Nanobody designs against chloramphenicol phosphotransferase

An aspartate projects from one of two neighbouring helices on chloramphenicol phosphotransferase from Rhizobium leguminosarum, where the starting nanobody meets it with an arginine and a tyrosine. All structures and outcomes here come from computer prediction, with no assay behind them.

Target: MGVRIVLIGFPGVGKLTIAKELSAMVSAKIVDNHWVNNPILRLLDEDGTAPLPKGIWEFTGPVRQTVLDAITAYAPSANFIFTHAGLEGDERSLRTFQQIAGAAEGCDAVLVPVRLL

Starting nanobody: QVQLQESGGGLVQAGGSLKLSCTASGLVSSIRMMGWFRQIARKKREFVASIFAITGKTNYLDSVKGRFIISRDDAKNTLYLQMNSLKPEDTAVYYCAAARYYLNPYNPDDYDYWGQGTQVTVSS

Modelled complex:
């Protein structure tokens, strides 16, 4: 039975630092949200200074789905730590969390959301 | 992109059995969850059973556990619902549903594709 830890917090709150500590403690692999977003966002703006089209975010969901498919097929019982921005009231942020949670349900994995302040 | 066609409904006496089928066509490789929902006129669609594509994990409405069995035949792209020990309260239109994403399997709003429905009537 695998664990799916979701570290939720604003950029700069230390999500990746905490993920690295937890990874050692629970023998989990980290799935950084930038792995999903950056292949898409860096096509238009590598340094974060240019505005992005609102529609760009429609491409990150399928990338996340592919990562989750691989976990489901090859490592359903392993432990993973996901990082997530978790903006309250944001439809895209909610949908991302729901996608991770649904995949965990499909693997009989235990979902552990953790909000960092 | 995905079409679903239900069959197998009908009239059956209480205690009897029916097996529903749902054939999927189109971009079936995109499907990650499938499920059965049922609806009594003008009420919300009620979750009955679901199955995840890759793991085959199943979920059931509590009142149908032990009586209904969801299954798939991947070679035929067909989803089944074996309904045993049917009761009059199982009378409803039964819908097959499929989703492209891992989401909440219990929530009908999380399914992208729906069949036309098949009537199941259980007489006392």
């Amino acid at each position: 039975m695998g664990v799916r830890i979701v570290l939720i917090g604003f950029p700069g709150v230390g999500k990746l630092t905490i993920a690295k500590e937890l990874s050692a403690m629970v023998s989990a692999k980290i799935v950084d949200n930038h792995w999903v977003n950056n292949p898409i966002l860096r096509l238009l703006d590598e340094d974060g200074t240019a505005p992005l089209p609102k529609g760009i975010w429609e491409f990150t969901g399928p990338v996340r789905q592919t990562v989750l498919d691989a976990i489901t097929a090859y490592a359903p019982s392993a432990n993973f730590i996901f990082t997530h921005a978790g903006l309250e009231g944001d439809e895209r942020s909610l949908r991302t969390f729901q996608q991770i949670a649904g995949a965990a349900e499909g693997c009989d994995a235990v979902l552990v959301p953790v909000r960092l302040l | 992109q995905v079409q679903l066609q239900e069959s197998g409904g009908g009239l059956v006496q209480a205690g009897g059995s029916l097996k529903l089928s749902c054939t999927a066509s189109g971009l079936v490789s995109s499907i990650r969850m499938m499920g059965w929902f049922r609806q009594i006129a003008r009420k919300k669609r009620e979750f009955v059973a679901s199955i995840f594509a890759i793991t085959g994990k199943t979920n059931y409405l509590d009142s149908v556990k032990g009586r209904f069995i969801i299954s798939r035949d991947d070679a035929k792209n067909t989803l089944y619902l074996q309904m045993n020990s049917l009761k009059p309260e199982d009378t409803a239109v039964y819908y097959c549903a499929a989703a492209r994403y891992y989401l909440n399997p219990y929530n009908p709003d999380d399914y992208d594709y729906w069949g036309q429905g098949t009537q199941v009537t259980v007489s006392s």

Numbering is sequential along each chain and follows no antibody scheme. Every replacement is in the nanobody, and each design is built on and compared with the baseline, the best design so far.

1. Is Thr55→Gln in CDR2 predicted to hurt binding? Result: No, it is essentially neutral. Threonine hydrogen-bonds to the backbone of target Gly106, whereas the longer glutamine bonds to the backbone of target Thr72. One bond apparently substitutes for the other. Thr55 stays.

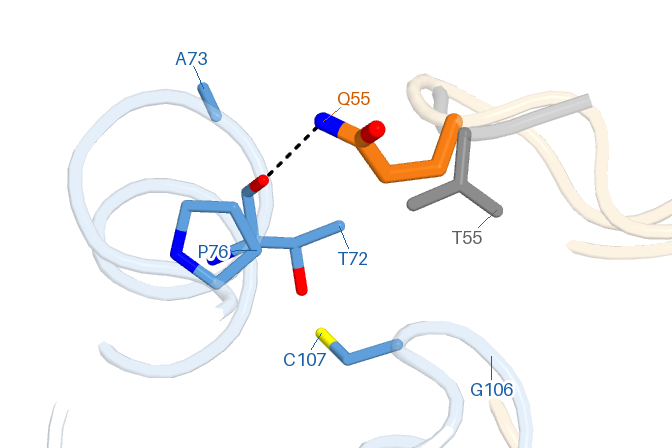
Thr55→Gln near target Thr72 and Gly106, with the old side chain gray, the new one orange and target residues blue. These views use one predicted model apiece and draw its polar contacts as dashes; a bond that most other predictions lack is treated as absent in the text.

2. What is the expected outcome of Tyr102→Phe in CDR3? Result: Probably improved binding. Without the hydroxyl, the residue loses its hydrogen bond and packing with target Asp69. It keeps target Gln65, Leu68, Gly102 and Ala103, adds target Thr72, and bonds through its backbone to Gln65. A nonpolar ring may settle well against the leucine and alanine. Phe102 joins the baseline.

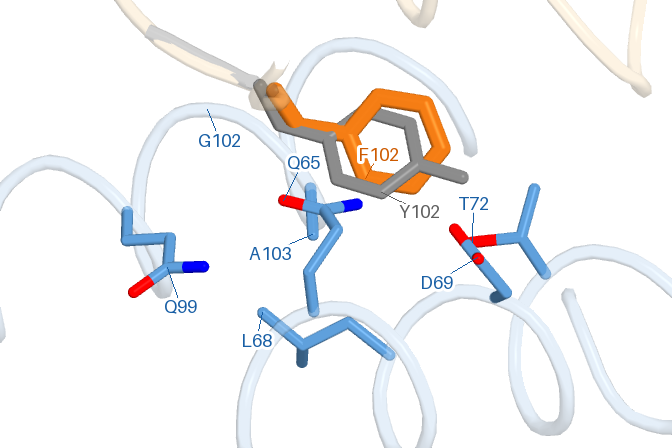
Tyr102→Phe among target Gln65, Leu68, Asp69 and Thr72.

3. Does combining Ser30→Arg, Thr55→Pro and Phe102→Tyr gain or lose predicted affinity? Result: It loses a great deal, and no reliable complex emerges. Ser30 in CDR1 has no steady contact to lose, and Tyr102 was already accommodated in the starting design. Proline could distort CDR2 and removes the threonine hydroxyl, but its effect is not isolated. The baseline stands.

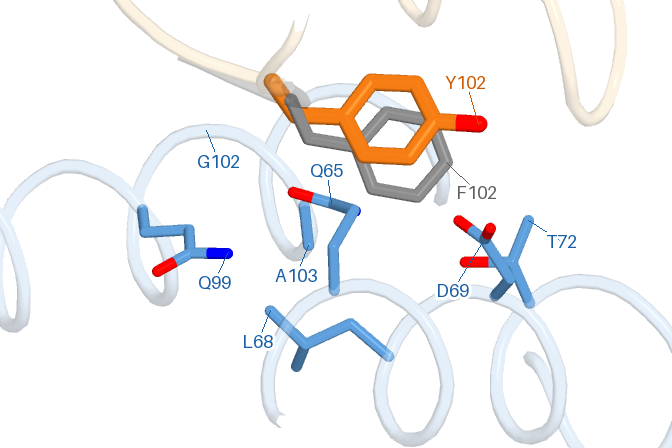
Phe102→Tyr near target Leu68, Asp69 and Ala103.

4. Does Phe52→Asp in CDR2 weaken the modelled hold? Result: Yes, greatly, leaving the binding position uncertain. The baseline ring lies against target Glu105 and Gly106. Aspartate probably gives up that broad contact while bringing negative charge near the glutamate. Phe52 stays.

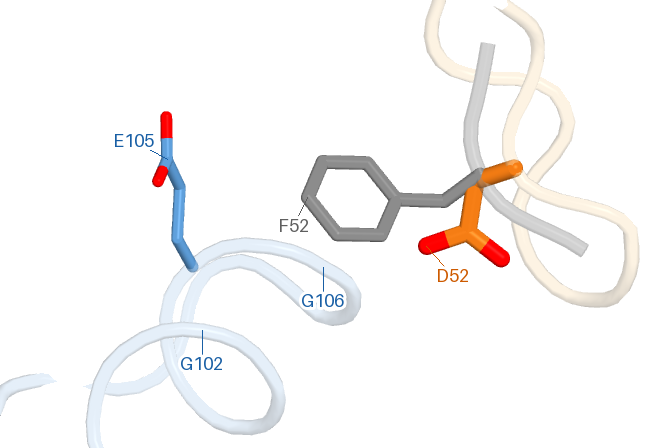
Phe52→Asp beside target Glu105 and Gly106.

5. Is Thr55→Met predicted to harm binding? Result: Yes, binding suffers. Methionine touches target Thr72, Pro76 and Cys107 but gives up the hydrogen bond to target Gly106. Since glutamine is tolerated here, a polar bond to the target backbone seems worth more than extra packing. Thr55 is kept.

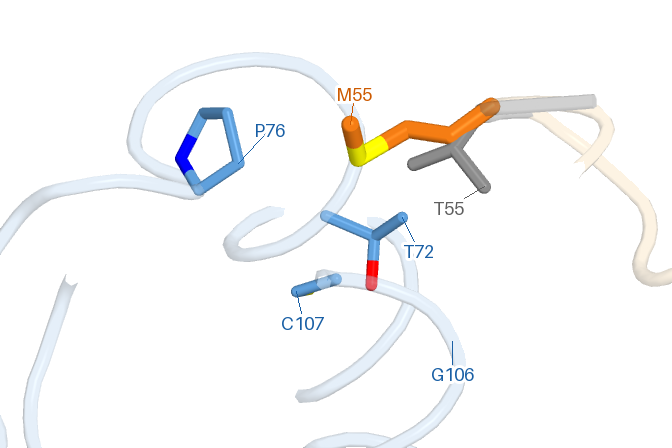
Thr55→Met near target Thr72, Pro76 and Cys107.

6. What is expected of Ile54→Leu in CDR2? Result: Probably much weaker binding, with no dependable placement on the target. Isoleucine nestles against target Asp69, Thr72 and Ala73. Leucine is equally large and hydrophobic but branches farther from the backbone, so shape likely matters here. Ile54 stays.

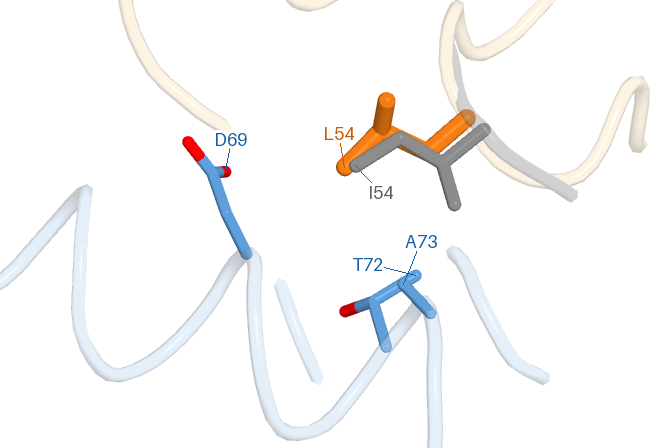
Ile54→Leu against target Asp69, Thr72 and Ala73.

7. Does Phe102→Ile raise or lower predicted affinity? Result: It lowers it sharply, and the complex becomes uncertain. The baseline ring spans both target helices, from Leu68 to Ala103. Isoleucine has neither that flat reach nor a polar group to compensate, a possible reason for the drop. Phe102 remains.

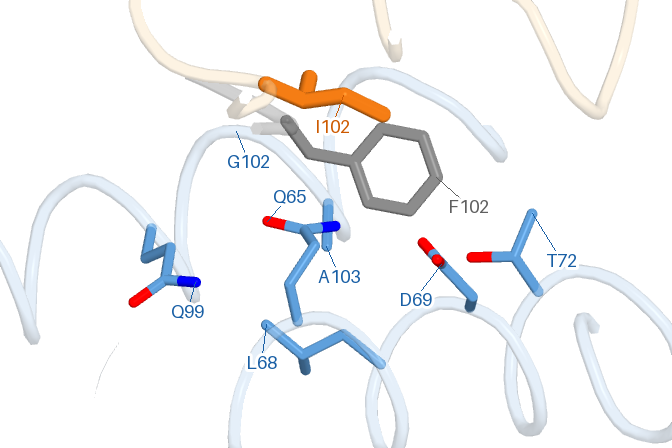
Phe102→Ile between target Leu68 and Ala103.

8. Does Leu103→Tyr in CDR3 loosen the modelled hold? Result: No, the hold becomes firmer. Both side chains rest on target Gln98 and Gln99, so the contact partners alone do not explain the gain. A broad ring with a polar tip may suit these glutamines better. Tyr103 enters the baseline.

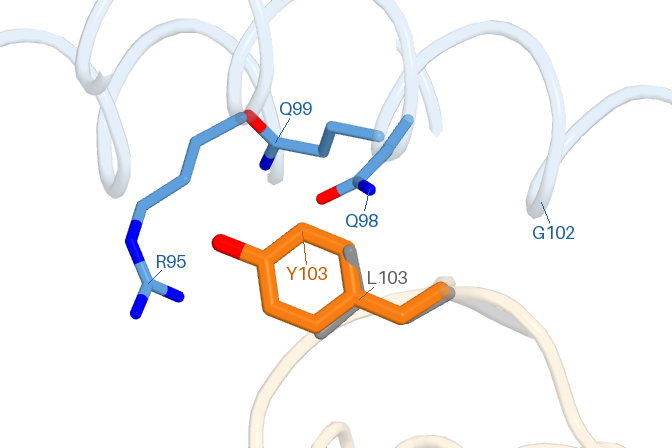
Leu103→Tyr beside target Arg95, Gln98 and Gln99.

9. Are Ile54→Pro, Arg100→His and Phe102→Val together predicted to hurt binding? Result: Yes, severely, and no convincing complex is found. Arg100 in CDR3 only grazes target Gln65, while Ile54 and Phe102 both pack closely and have proved sensitive to single replacements. Their loss is the likelier cause, though the effects cannot be separated. The baseline is unchanged.

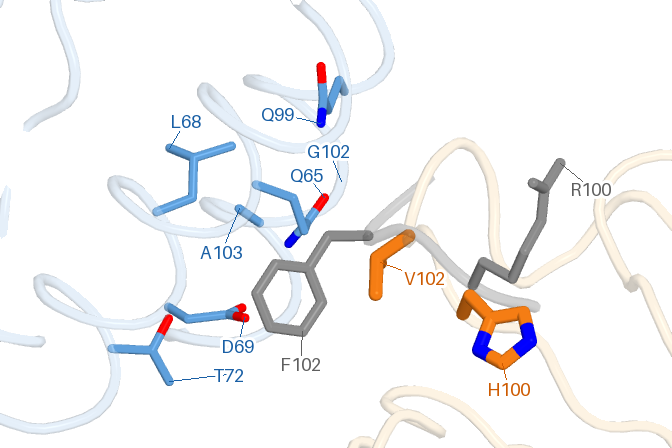
Phe102→Val and Arg100→His near target Gln65, Leu68 and Ala103.

10. What is the expected outcome of Tyr101→Trp, Phe102→Tyr and Pro105→Tyr, all in CDR3? Result: Probably improved binding. Trp101 covers target Gly61, Pro62 and Gln65, as its predecessor did, and Tyr105 takes over proline's contact with target Glu105. Tyr102 regains its hydrogen bond to target Asp69. Elsewhere, nanobody Asn59 bonds to target Glu105, and the Arg100 backbone to target Gln65. Larger rings and added polar bonds may both help, but no single replacement can be credited. All three are carried forward.

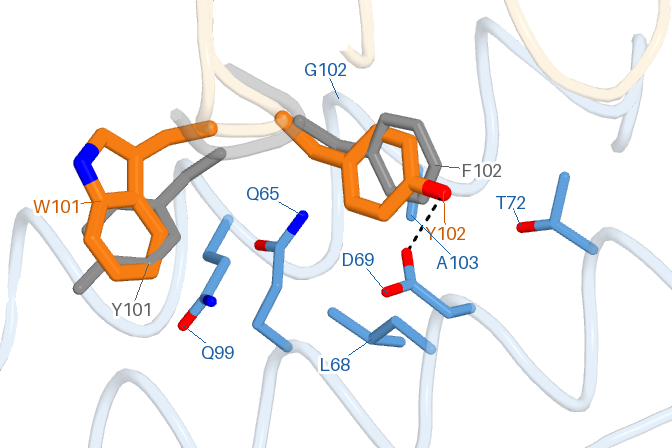
Phe102→Tyr and Tyr101→Trp near target Gln65, Leu68 and Asp69.

11. Do Ile54→Val, Trp101→Leu and Tyr102→Thr together gain or lose predicted affinity? Result: Neither; it is roughly conserved. Val54 keeps target Thr72 and Ala73 but loses Asp69, and Leu101 touches only target Gln65. Thr102 leaves target Leu68 and Asp69, yet hydrogen-bonds to Gln65 and to the backbone of target Gln99 and Ala103. These bonds may offset the reduced packing and the lost Asn59 and Arg100 bonds, so position 102 need not always be aromatic. The baseline stays.

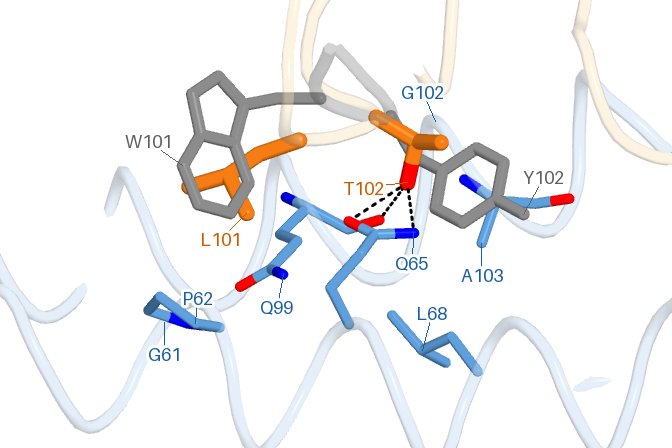
Tyr102→Thr and Trp101→Leu near target Gln65, Gln99 and Ala103.

12. Do Arg32→Ser, Thr55→Tyr and Lys57→Gln together reduce the modelled hold? Result: Yes, drastically, with no trustworthy binding position. In the baseline, Arg32 in CDR1 forms a salt bridge with target Asp69, and Lys57 in CDR2 pairs with target Glu105 and Asp108. Removing both positive charges opposite an acidic surface is a plausible cause, although Thr55 and its hydrogen bond go too. None is adopted.

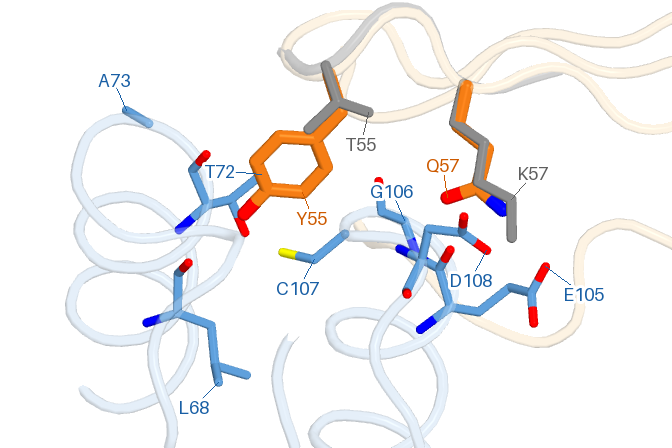
Thr55→Tyr and Lys57→Gln, laid onto the earlier design's pose, near target Thr72, Glu105 and Asp108.

13. Is Ala53→Val in CDR2 predicted to hurt binding? Result: No, it makes little difference. Neither side chain steadily touches the target, and the loop seems to accept the extra bulk. Ala53 stays.

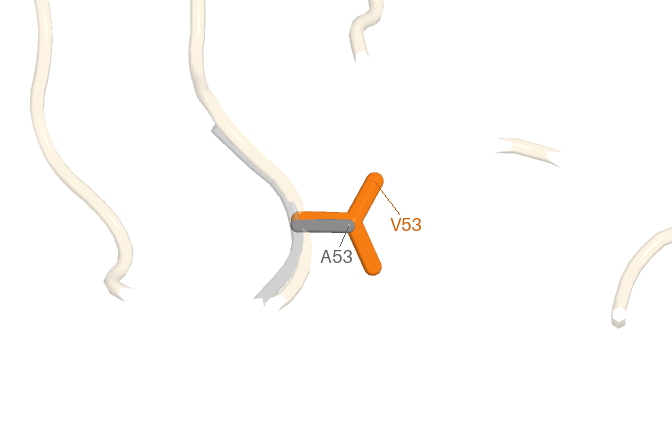
Ala53→Val, with no target residue close enough to draw.

14. What is expected of Phe52→Tyr, Tyr105→Pro and Tyr106→Lys together? Result: Probably diminished binding. Tyr52 keeps its contacts with target Glu105 and Gly106 and adds a hydrogen bond to the backbone of target Gly102. Pro105 loses touch with target Glu105, and nanobody position 106 has no steady contact before or after. The lost packing may outweigh the new bond, but the causes remain entangled. The baseline holds.

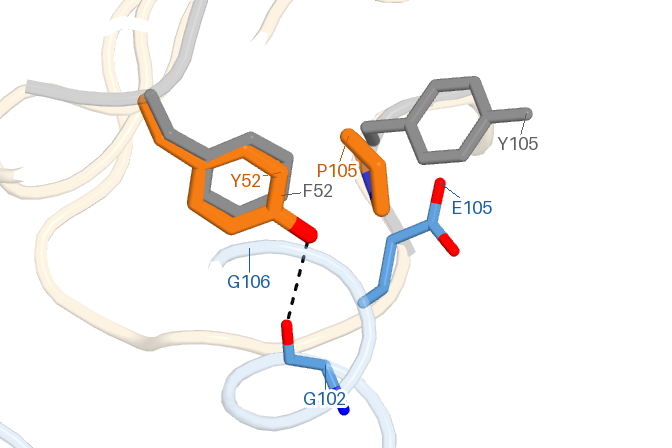
Phe52→Tyr and Tyr105→Pro near target Gly102, Glu105 and Gly106.

15. Does Tyr103→Leu gain or lose predicted affinity? Result: It loses affinity. Tyrosine now lies across target Arg95, Gln98 and Gln99, while leucine reaches only Gln98. This mirrors design 8 and supports the idea that a broad ring suits these long polar side chains. Tyr103 is kept.

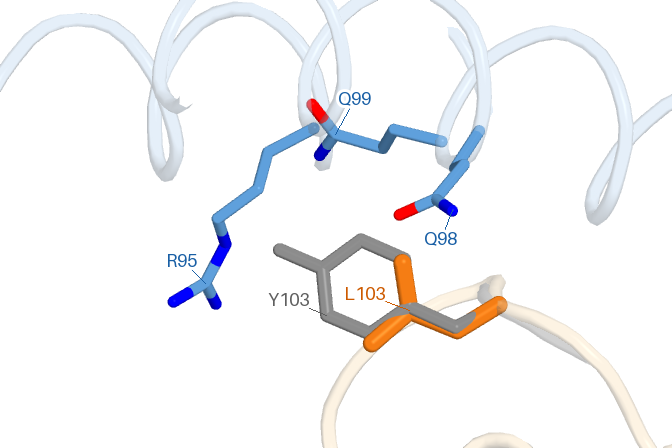
Tyr103→Leu beside target Arg95, Gln98 and Gln99.

16. Do Arg32→Tyr, Tyr102→Leu and Tyr105→His together weaken the modelled hold? Result: Yes, by a wide margin, and the nanobody cannot be placed reliably. Target Asp69 is denied both its salt bridge from Arg32 and its hydrogen bond from Tyr102, and the ring facing target Glu105 shrinks. Any of these could contribute. The baseline remains.

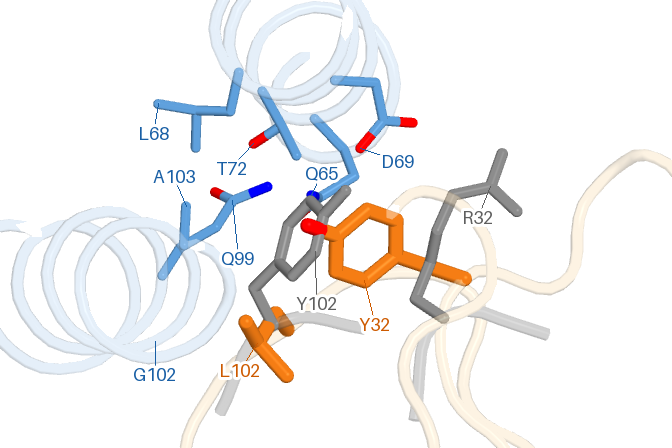
Tyr102→Leu and Arg32→Tyr near target Gln65, Leu68 and Asp69.

17. Are Asn59→His, Tyr102→Gln and Tyr103→Ala together predicted to harm binding? Result: Yes, heavily, with no credible complex. Two adjacent CDR3 rings that cover both target helices disappear, along with the CDR2 asparagine that bonds to target Glu105. Lost packing is a likely cause, though no replacement is isolated. None is kept.

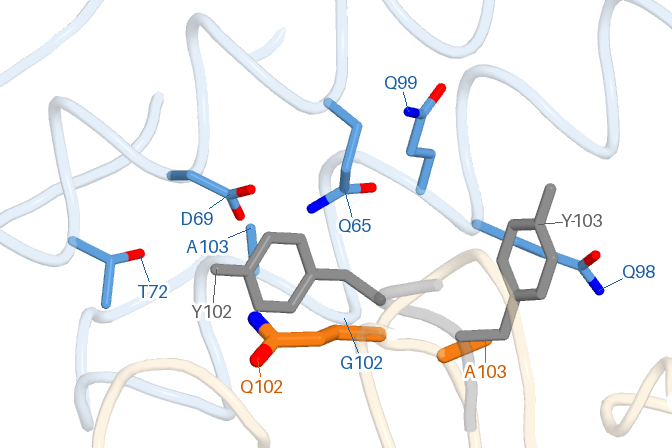
Tyr102→Gln and Tyr103→Ala near target Asp69, Gln98 and Gln99.

The best overall is design 10, which differs from the start by Tyr101→Trp, Leu103→Tyr and Pro105→Tyr. It is predicted to bind far better than the starting nanobody, with moderate confidence in the modelled interface.

Final nanobody: QVQLQESGGGLVQAGGSLKLSCTASGLVSSIRMMGWFRQIARKKREFVASIFAITGKTNYLDSVKGRFIISRDDAKNTLYLQMNSLKPEDTAVYYCAAARWYYNYYNPDDYDYWGQGTQVTVSS

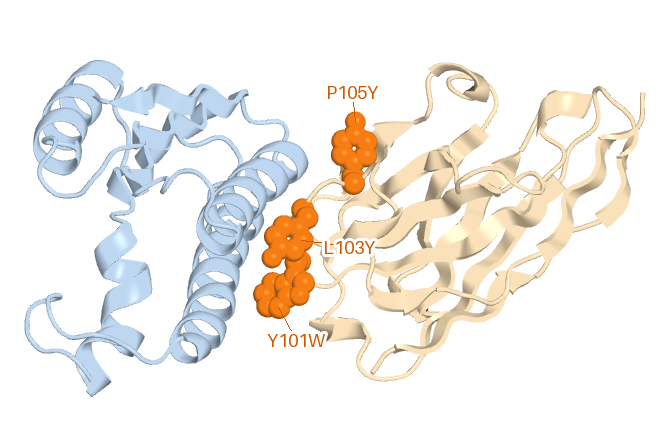
The final complex, with the target pale blue, the nanobody pale orange and the side chains that differ from the start as orange spheres.

What does this target want from a binder? The predictions favor aromatic CDR3 side chains across its helices, most clearly Tyr103 over target Arg95, Gln98 and Gln99. Trp101 and Tyr105 have support only as part of a combination. Position 102 suits phenylalanine or tyrosine, while hydrogen-bonding threonine is tolerated in one combination.

They also favor keeping Phe52 against target Gly106, Ile54 against target Thr72 and Ala73, and a polar side chain at 55 that can bond to the target backbone. Positive charges at 32 and 57 complement target Asp69, Glu105 and Asp108, although neither is tested alone. The choices to avoid are aspartate at 52, leucine at 54 or 103, methionine at 55 and isoleucine at 102.